# Nanobody designs against an ABM domain-containing protein

The target was an ABM domain-containing protein from Actinomycetota, and the sequence used may be a single domain of it. Its binding site combined helix and strand residues with a long loop rich in glycine and alanine.

Target sequence: MLIVAGHLTVAATQREAYLAGCERVVEQARRMPGCLDFAISADRVDPQRINVFERWRSRTELEAFRGDGPDDAASGALLGAAVAEYDVAAERSLTGADLE

Starting binder, a 125-residue nanobody (VHH): QVQLQESGGGLVQPGSSLRLSCAASGFSLDSYALHWVRQAPGKGPEWVSIIIIRLYYINYATSVKGRFSISRDNPSKTLYLQMNSLRPEDSAVYYCARSSINDDNPGNLDNLDYRGQGTQVTVSS

The predicted pose of the binder on its target:
């Protein structure tokens, strides 16, 4: 299981257009087998910040999704990116649901 | 060894379409920002398009937006540029290039790594 997490930086005036361009990729990712979570979201505090969170069952399934990424781009210049992949060693549910 | 090899250029009439290919070797496409850049005779390089696979990000120069489309095939390590509604001002040598993804300037053209000879596109009536 992997997590992909971090943030992107765009001009504050371009963030809504950037996020609108991401809607299709979020919809497509959430339909993929092995996509457990997928979000690209506006930060509530920093108007230039976009938060990224993905959780995938396996690297094979993540790489299959990335093979055919969306054709439409977010508009506006990407000013920065700080996103990483994390191999999950263990997980524990905090909400009382069993994680199997 | 990192290599980039462009192909698919040619002589076409205005309004025609062409699809350029860029065969990559020695690196994973999803580890870098990938670009198309063009250079007309006697001019400096002009950025055309970028894709950053891991960030689901695609962008185009204003002069080509709506006419050109960047894409790729990760298993074959191939980057593409579909060029529609070609104009004489699109005539140039087209290069694919890569750059690092970093916090400061993702897609900064100053850091472009060109490895191929380019492919000539000529649009004339």
């Amino acid at each position: 299981m992997l997590i992909v997490a971090g943030h992107l930086t765009v001009a504050a005036t371009q963030r809504e257009a950037y996020l609108a361009g991401c809607e299709r990729v979020v919809e497509q990712a959430r339909r993929m087998p092995g996509c457990l979570d997928f979000a690209i979201s506006a930060d509530r505090v920093d108007p230039q910040r976009i938060n990224v969170f993905e959780r995938w069952r396996s690297r094979t399934e993540l790489e299959a999704f990335r093979g055919d990424g969306p054709d439409d781009a977010a508009s506006g210049a990407l000013l920065g990116a700080a996103v990483a992949e994390y191999d999950v060693a263990a997980e524990r549910s905090l909400t009382g649901a069993d994680l199997e | 060894q990192v290599q980039l090899q462009e192909s698919g250029g040619g002589l076409v009439q205005p309004g025609s379409s062409l699809r350029l290919s860029c065969a990559a070797s020695g690196f994973s496409l999803d580890s870098y920002a990938l670009h198309w850049v063009r250079q007309a005779p006697g001019k400096g390089p002009e950025w055309v398009s970028i894709i950053i696979i891991r960030l689901y990000y695609i962008n185009y120069a204003t002069s080509v937006k709506g006419r050109f489309s960047i894409s790729r095939d990760n298993p074959s390590k191939t980057l593409y540029l579909q060029m529609n509604s070609l104009r004489p001002e699109d005539s140039a040598v087209y290069y694919c290039a890569r750059s690092s993804i970093n916090d400061d300037n993702p897609g900064n053209l100053d850091n472009l790594d060109y490895r191929g000879q380019g492919t000539q596109v000529t649009v004339s009536s």

Residues are numbered sequentially along each chain, not by an antibody scheme. All structures and binding effects here came from computation, and none was measured. Each design made one swap in the baseline, the best binder up to that point, and was compared with it.

## CDR3 position 103 and CDR2 position 56

D103M replaced a CDR3 aspartate that had no consistent contact with the target. Introducing it into the binder left predicted affinity about the same, and the baseline stayed. The methionine only grazed target L79, G80 and A81, probably burying too little surface to matter.

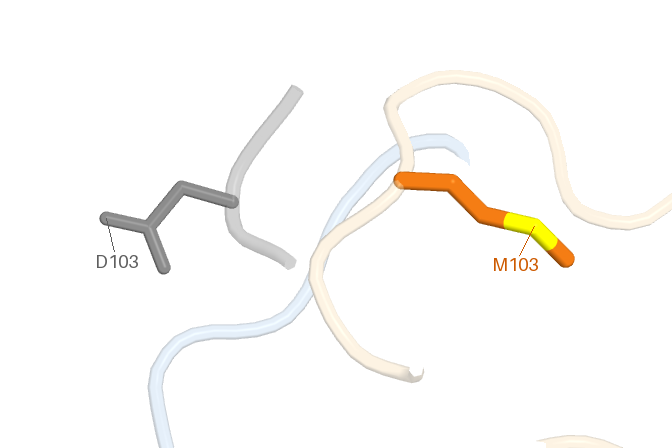
D103M with the old binder laid onto the new pose, the old side chain in gray and the new in orange; target residues, blue in close-ups, are too distant to be drawn. In every panel, a dashed line is a polar contact in that particular model; the discussion ignores those that don't recur across predictions.

Y56N replaced a CDR2 tyrosine that lay against target V25, F38, E54 and F65 and hydrogen-bonded to that glutamate. Against the target, this variant showed a large loss in predicted affinity. It could not be placed reliably in the complex. Asparagine is short and polar, so it presumably could neither fill this mostly hydrophobic pocket nor reach the glutamate.

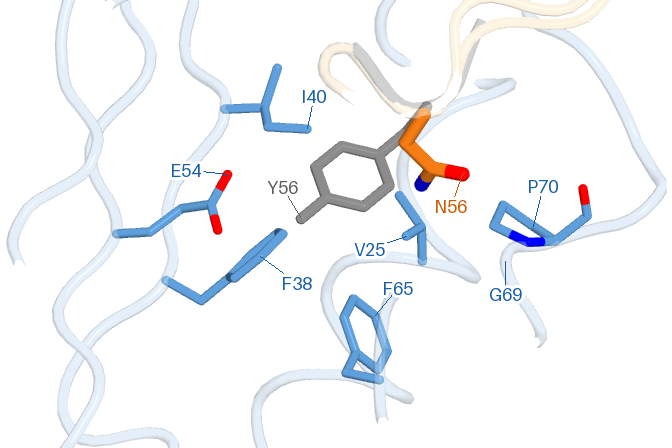
Y56N laid onto the earlier design's pose, with target V25, F38, E54 and F65 among the residues shown.

## CDR3 beside the target strand

P106F changed a CDR3 proline whose only partner was target L78. All told, the variant was predicted to bind more strongly, and it became the baseline. The phenylalanine extended across target L78, L79, G80 and A81, and its backbone hydrogen-bonded to that of L79. Proline lacks a backbone NH, so the swap may have helped both by allowing strand-like pairing and by adding a broad ring. Elsewhere, binder I51 and I58 gained contact with target P70 and binder Y56 with target R66, while binder N74 left target G67.

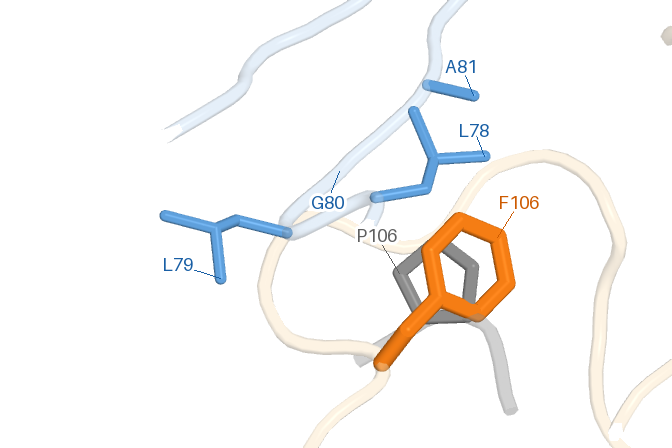
P106F beside target L78, L79, G80 and A81.

F106L put leucine in place of that ring spanning target L78 to A81. Predicted binding deteriorated, and phenylalanine was kept. Leucine touched only target L78, and the backbone bond to L79 disappeared, as did one between binder D103 and target A81. Since leucine also has a backbone NH, simply removing proline seemed insufficient. The flat ring probably helped seat the loop over the small glycine and alanine.

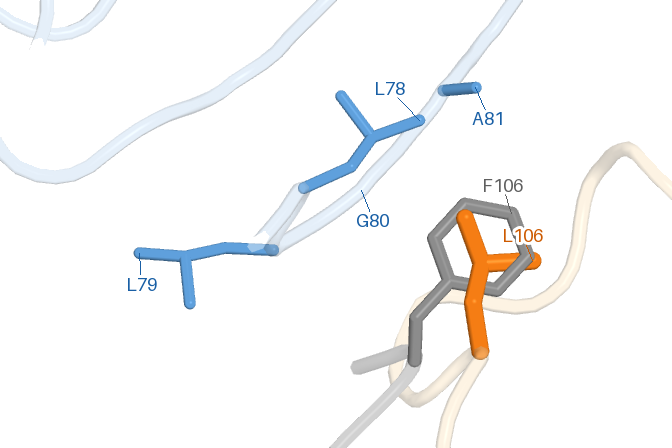
F106L with the target stretch from L78 to A81.

## CDR2 along the target loop

I58Q replaced a CDR2 isoleucine that rested on target P70 and A73 and shared a backbone hydrogen bond with target A74. This form of the binder was modelled to grip less tightly. Glutamine kept the A73 contact and the backbone bond, but both it and binder I51 were out of contact with target P70. A polar amide was likely a poorer partner for the nonpolar proline ring.

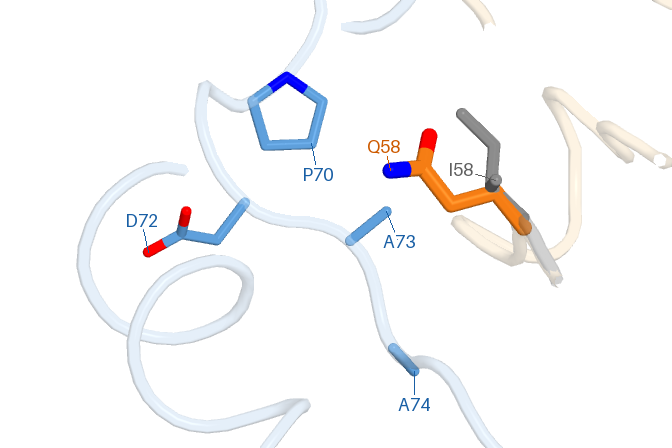
I58Q near target P70, D72, A73 and A74.

Y57I removed a tyrosine that sat against target Y18, A74 and L78 and hydrogen-bonded to the L78 backbone. When assessed, the variant was predicted to bind far less strongly than the baseline. No dependable bound arrangement emerged. Isoleucine has neither the ring nor the hydroxyl, and losing both plausibly removed an anchor.

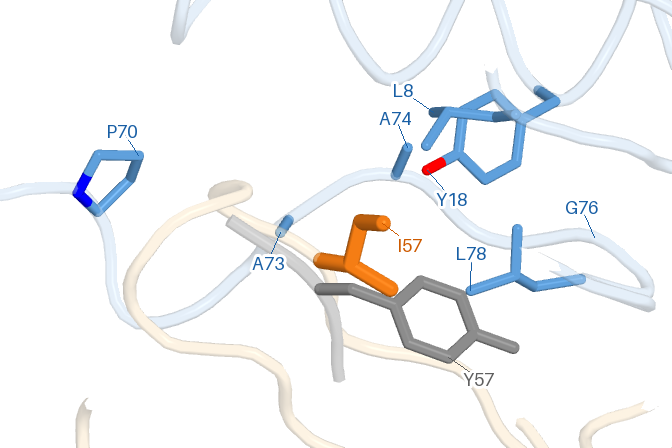
Y57I among target residues including Y18, A74, G76 and L78.

N59F replaced a CDR2 asparagine that hydrogen-bonded to the backbone of target G76. Introducing it sharply lowered predicted affinity. The binder's position was too uncertain to assign new contacts. Phenylalanine's side chain cannot form that bond, and its bulk may also have crowded the target loop.

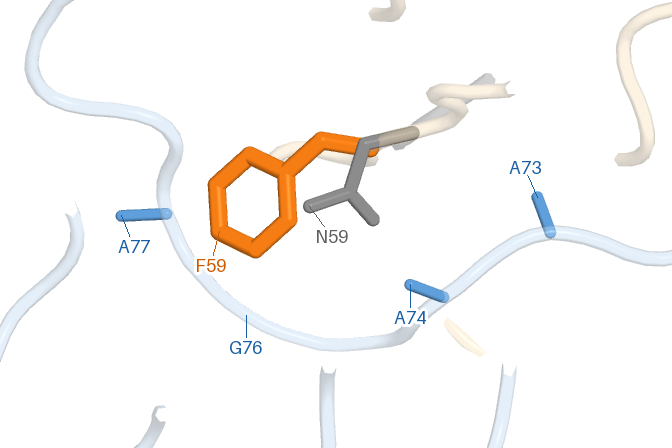
N59F beside target A73, A74, G76 and A77.

## Contacts with the target backbone

D103Y returned to the CDR3 aspartate, whose backbone in the current baseline was hydrogen-bonded to that of target A81. This variant showed a loss in computed affinity. The tyrosine merely brushed target G80 and A81, and the bond was gone. Several CDR2 contacts also lapsed, including binder Y57 with target A74, although binder D30 settled against target R66. A bulky aromatic here may have disturbed the loop without finding a surface to cover.

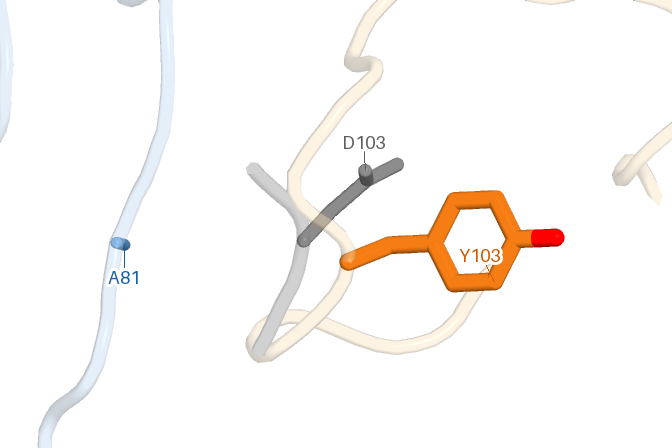
D103Y next to target A81.

Y57V put valine in place of the binder tyrosine that contacted target Y18, A74 and L78. Overall, the design was predicted to bind far more weakly. As with isoleucine, no trustworthy complex was obtained. A short, branched side chain probably could not span the space the tyrosine occupied.

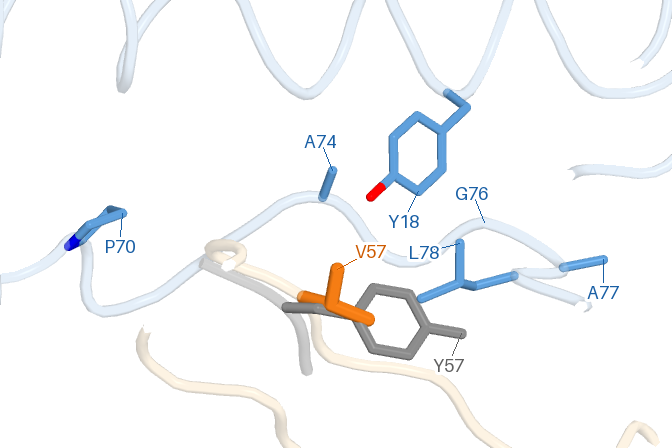
Y57V with nearby target residues including Y18, A74, A77 and L78.

N102L changed a CDR3 asparagine that hydrogen-bonded to the backbone of target V83. The takeaway was that predicted binding deteriorated, so the baseline still carried P106F alone. Leucine made no lasting contact, and the binder's CDR2 lost packing against target P70 and A74. An exposed backbone group likely suited an amide better than a hydrocarbon.

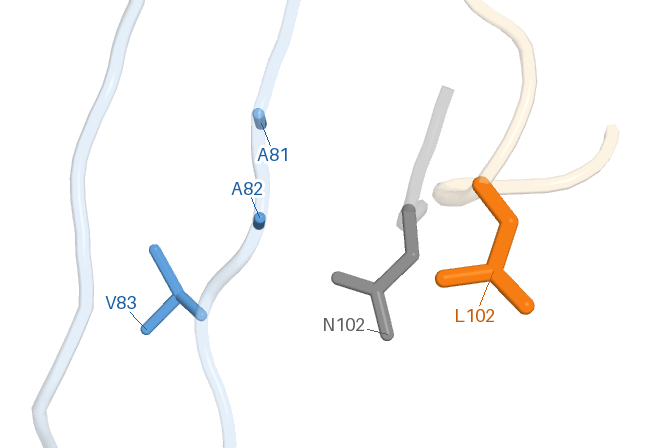
N102L near target A81, A82 and V83.

## CDR2 facing target R66

R54E reversed the charge of a binder arginine that lay against target R66, positive beside positive. The R54E form was predicted to grip the target far more tightly and became the baseline. The new glutamate still rested on R66, and binder N74 gained a hydrogen bond to the backbone of target G67. No salt bridge was seen for the glutamate, so relief of repulsion was the likeliest explanation. The gain came despite binder D73 now sitting near the similarly charged target D68.

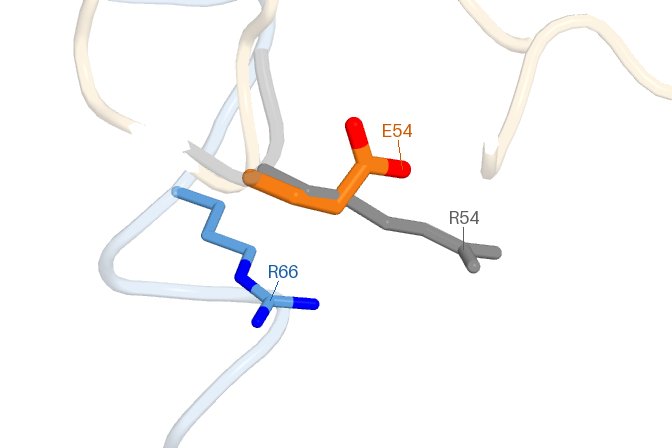
R54E alongside target R66.

## Around the target's loop and strand junction

D103W placed tryptophan at the binder position whose backbone paired with target A81. On assessment, this variant was expected to bind less strongly than the baseline. The backbone bond survived, and the contacts did not explain the loss. Taken with the tyrosine design, it suggested that large aromatics suited this position poorly.

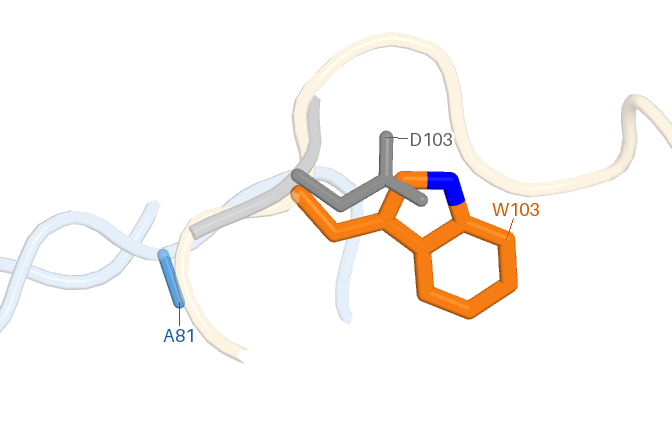
D103W beside target A81.

Y57F removed only the hydroxyl of binder Y57, which in this baseline touched target Y18, S75 and L78 and hydrogen-bonded to the backbones of G76 and L78. Introducing the swap lowered predicted affinity. The ring still lay against target Y18 and L78, along with G76, but the hydrogen bonds were lost. The penalty was milder than those for isoleucine and valine on the earlier baseline, suggesting that ring and hydroxyl each contributed.

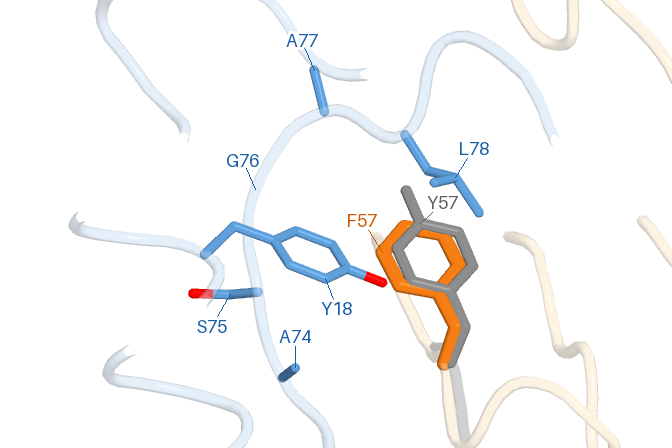
Y57F with target Y18 and the loop from A74 to L78.

G107Y added a side chain at a CDR3 glycine that had no stable target contact. The variant showed a gain in predicted affinity and was carried forward as the baseline. The tyrosine lay against target A77 and L79, next to the patch covered by binder F106. It probably helped by burying more nonpolar surface, and replacing glycine may also have steadied the loop.

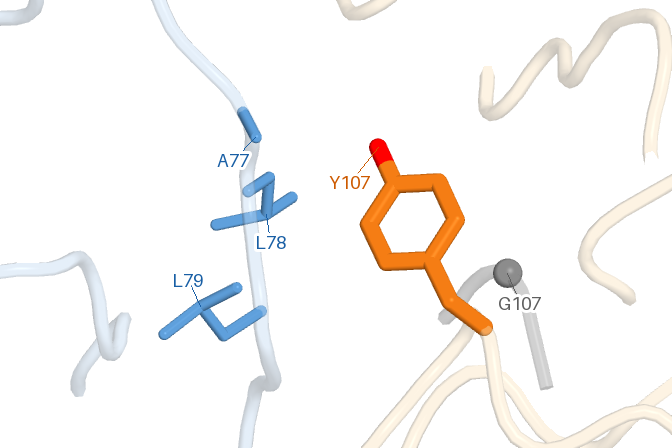
G107Y beside target A77, L78 and L79.

F106V shortened the binder side chain that covered target L78 to A81, at a position backbone-bonded to L79. All told, this design was modelled to bind far more weakly. Valine retained only the L78 contact and lost the backbone bond. Binder I58 and Y60 also left target P70 and A73, respectively, and new hydrogen bonds from binder Y57 and N59 to target G76 evidently did not compensate. As with leucine, a smaller aliphatic group seemed unable to hold CDR3 along the strand.

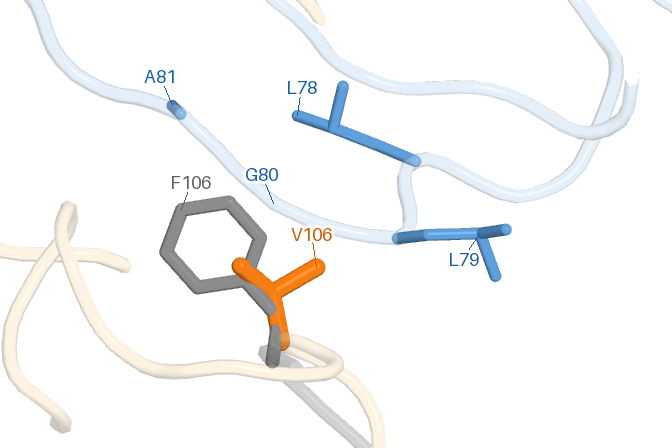
F106V with target L78, L79, G80 and A81.

## CDR2 against the target helices

Y56R replaced the binder tyrosine nestled among target V25, F38, E54, F65 and R66 and hydrogen-bonded to target E54. Here, predicted binding deteriorated. Arginine touched target V25, F65, R66 and P70 but lost F38, and it formed no bond with the target glutamate despite its opposite charge. Its long chain may have replaced part of the ring's packing, which would fit a smaller penalty than asparagine incurred.

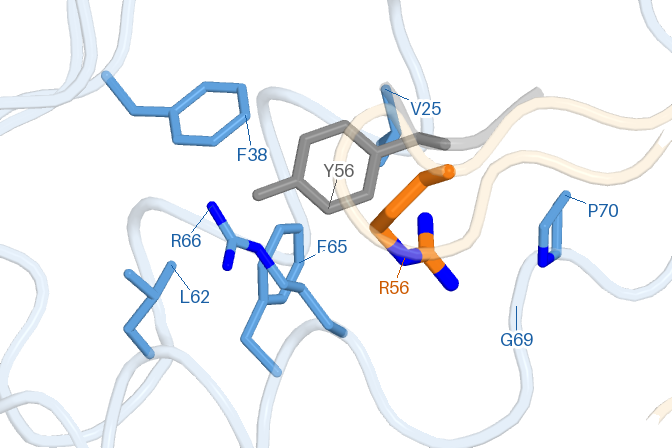
Y56R among target residues including V25, F38, F65, R66 and P70.

Y57I was tried again on the current baseline, where the tyrosine met target Y18, A74, A77 and L78 and bonded to the L78 backbone. This form was predicted to grip much less tightly. This time the complex could be modelled, and isoleucine reached only target Y18 and L78, without the hydrogen bond. Neighbouring binder I58 also lost its backbone bond to target A74, so the tyrosine may have helped align CDR2 with the target loop.

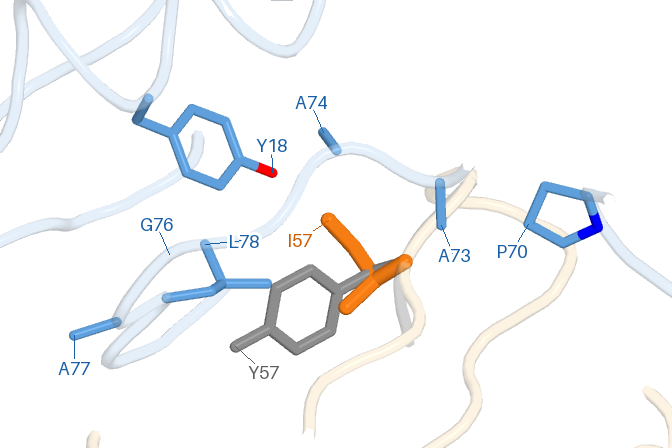
Y57I with surrounding target residues including Y18, A74, A77 and L78.

E54W replaced the binder glutamate resting on target R66. Assessed against the target, the variant was computed to bind far less strongly than the baseline. Tryptophan contacted target V83 instead, binder L55 lost its own contact with V83, and binder Y56 lost its hydrogen bond to target E54. The large ring probably displaced its neighbours, and the swap also removed a negative charge near target R66.

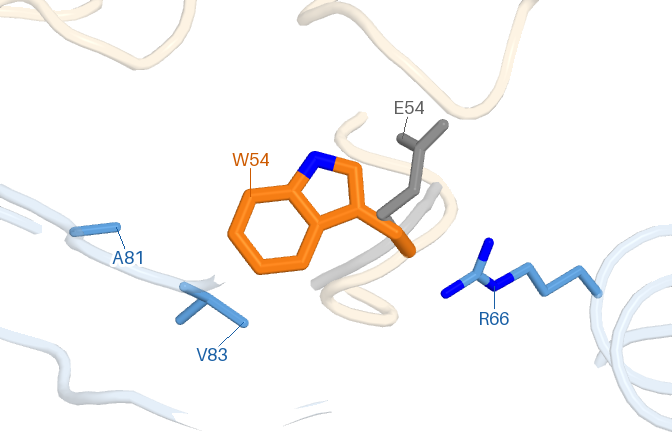
E54W with target R66, A81 and V83.

## The resulting interface

The best design carried R54E, P106F and G107Y. It was predicted to bind far better than the starting nanobody, and its interface was modelled with confidence.

Final sequence: QVQLQESGGGLVQPGSSLRLSCAASGFSLDSYALHWVRQAPGKGPEWVSIIIIELYYINYATSVKGRFSISRDNPSKTLYLQMNSLRPEDSAVYYCARSSINDDNFYNLDNLDYRGQGTQVTVSS

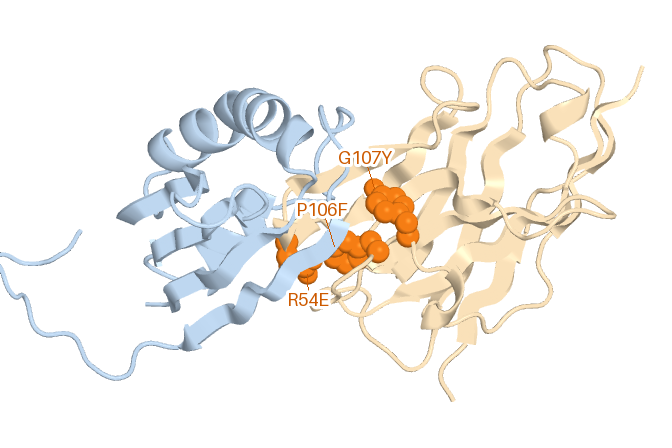
The whole final complex, with the target in pale blue, the binder in pale orange and the side chains that differ from the start as orange spheres.

## What the target wanted from a binder

The predictions favored an interface anchored by CDR2 tyrosines. Binder Y56 filled the pocket at target V25, F38 and F65 while bonding to target E54, and binder Y57 offered a ring to target Y18 and a hydroxyl to the loop backbone. Binder position 58 did better with a hydrophobic side chain against target P70. Binder position 54, facing target R66, did best with glutamate.

In CDR3, the predictions favored aromatics at positions 106 and 107, covering target A77 to A81. They also favored keeping asparagine at binder positions 59 and 102 over the hydrophobic replacements tried, although neither made a steady contact in the final model.

The swaps to avoid, by these predictions, were a positive charge or a bulky ring at binder position 54, nonaromatic residues at 56, 57 or 106, removal of the Y57 hydroxyl, and large aromatics at 103.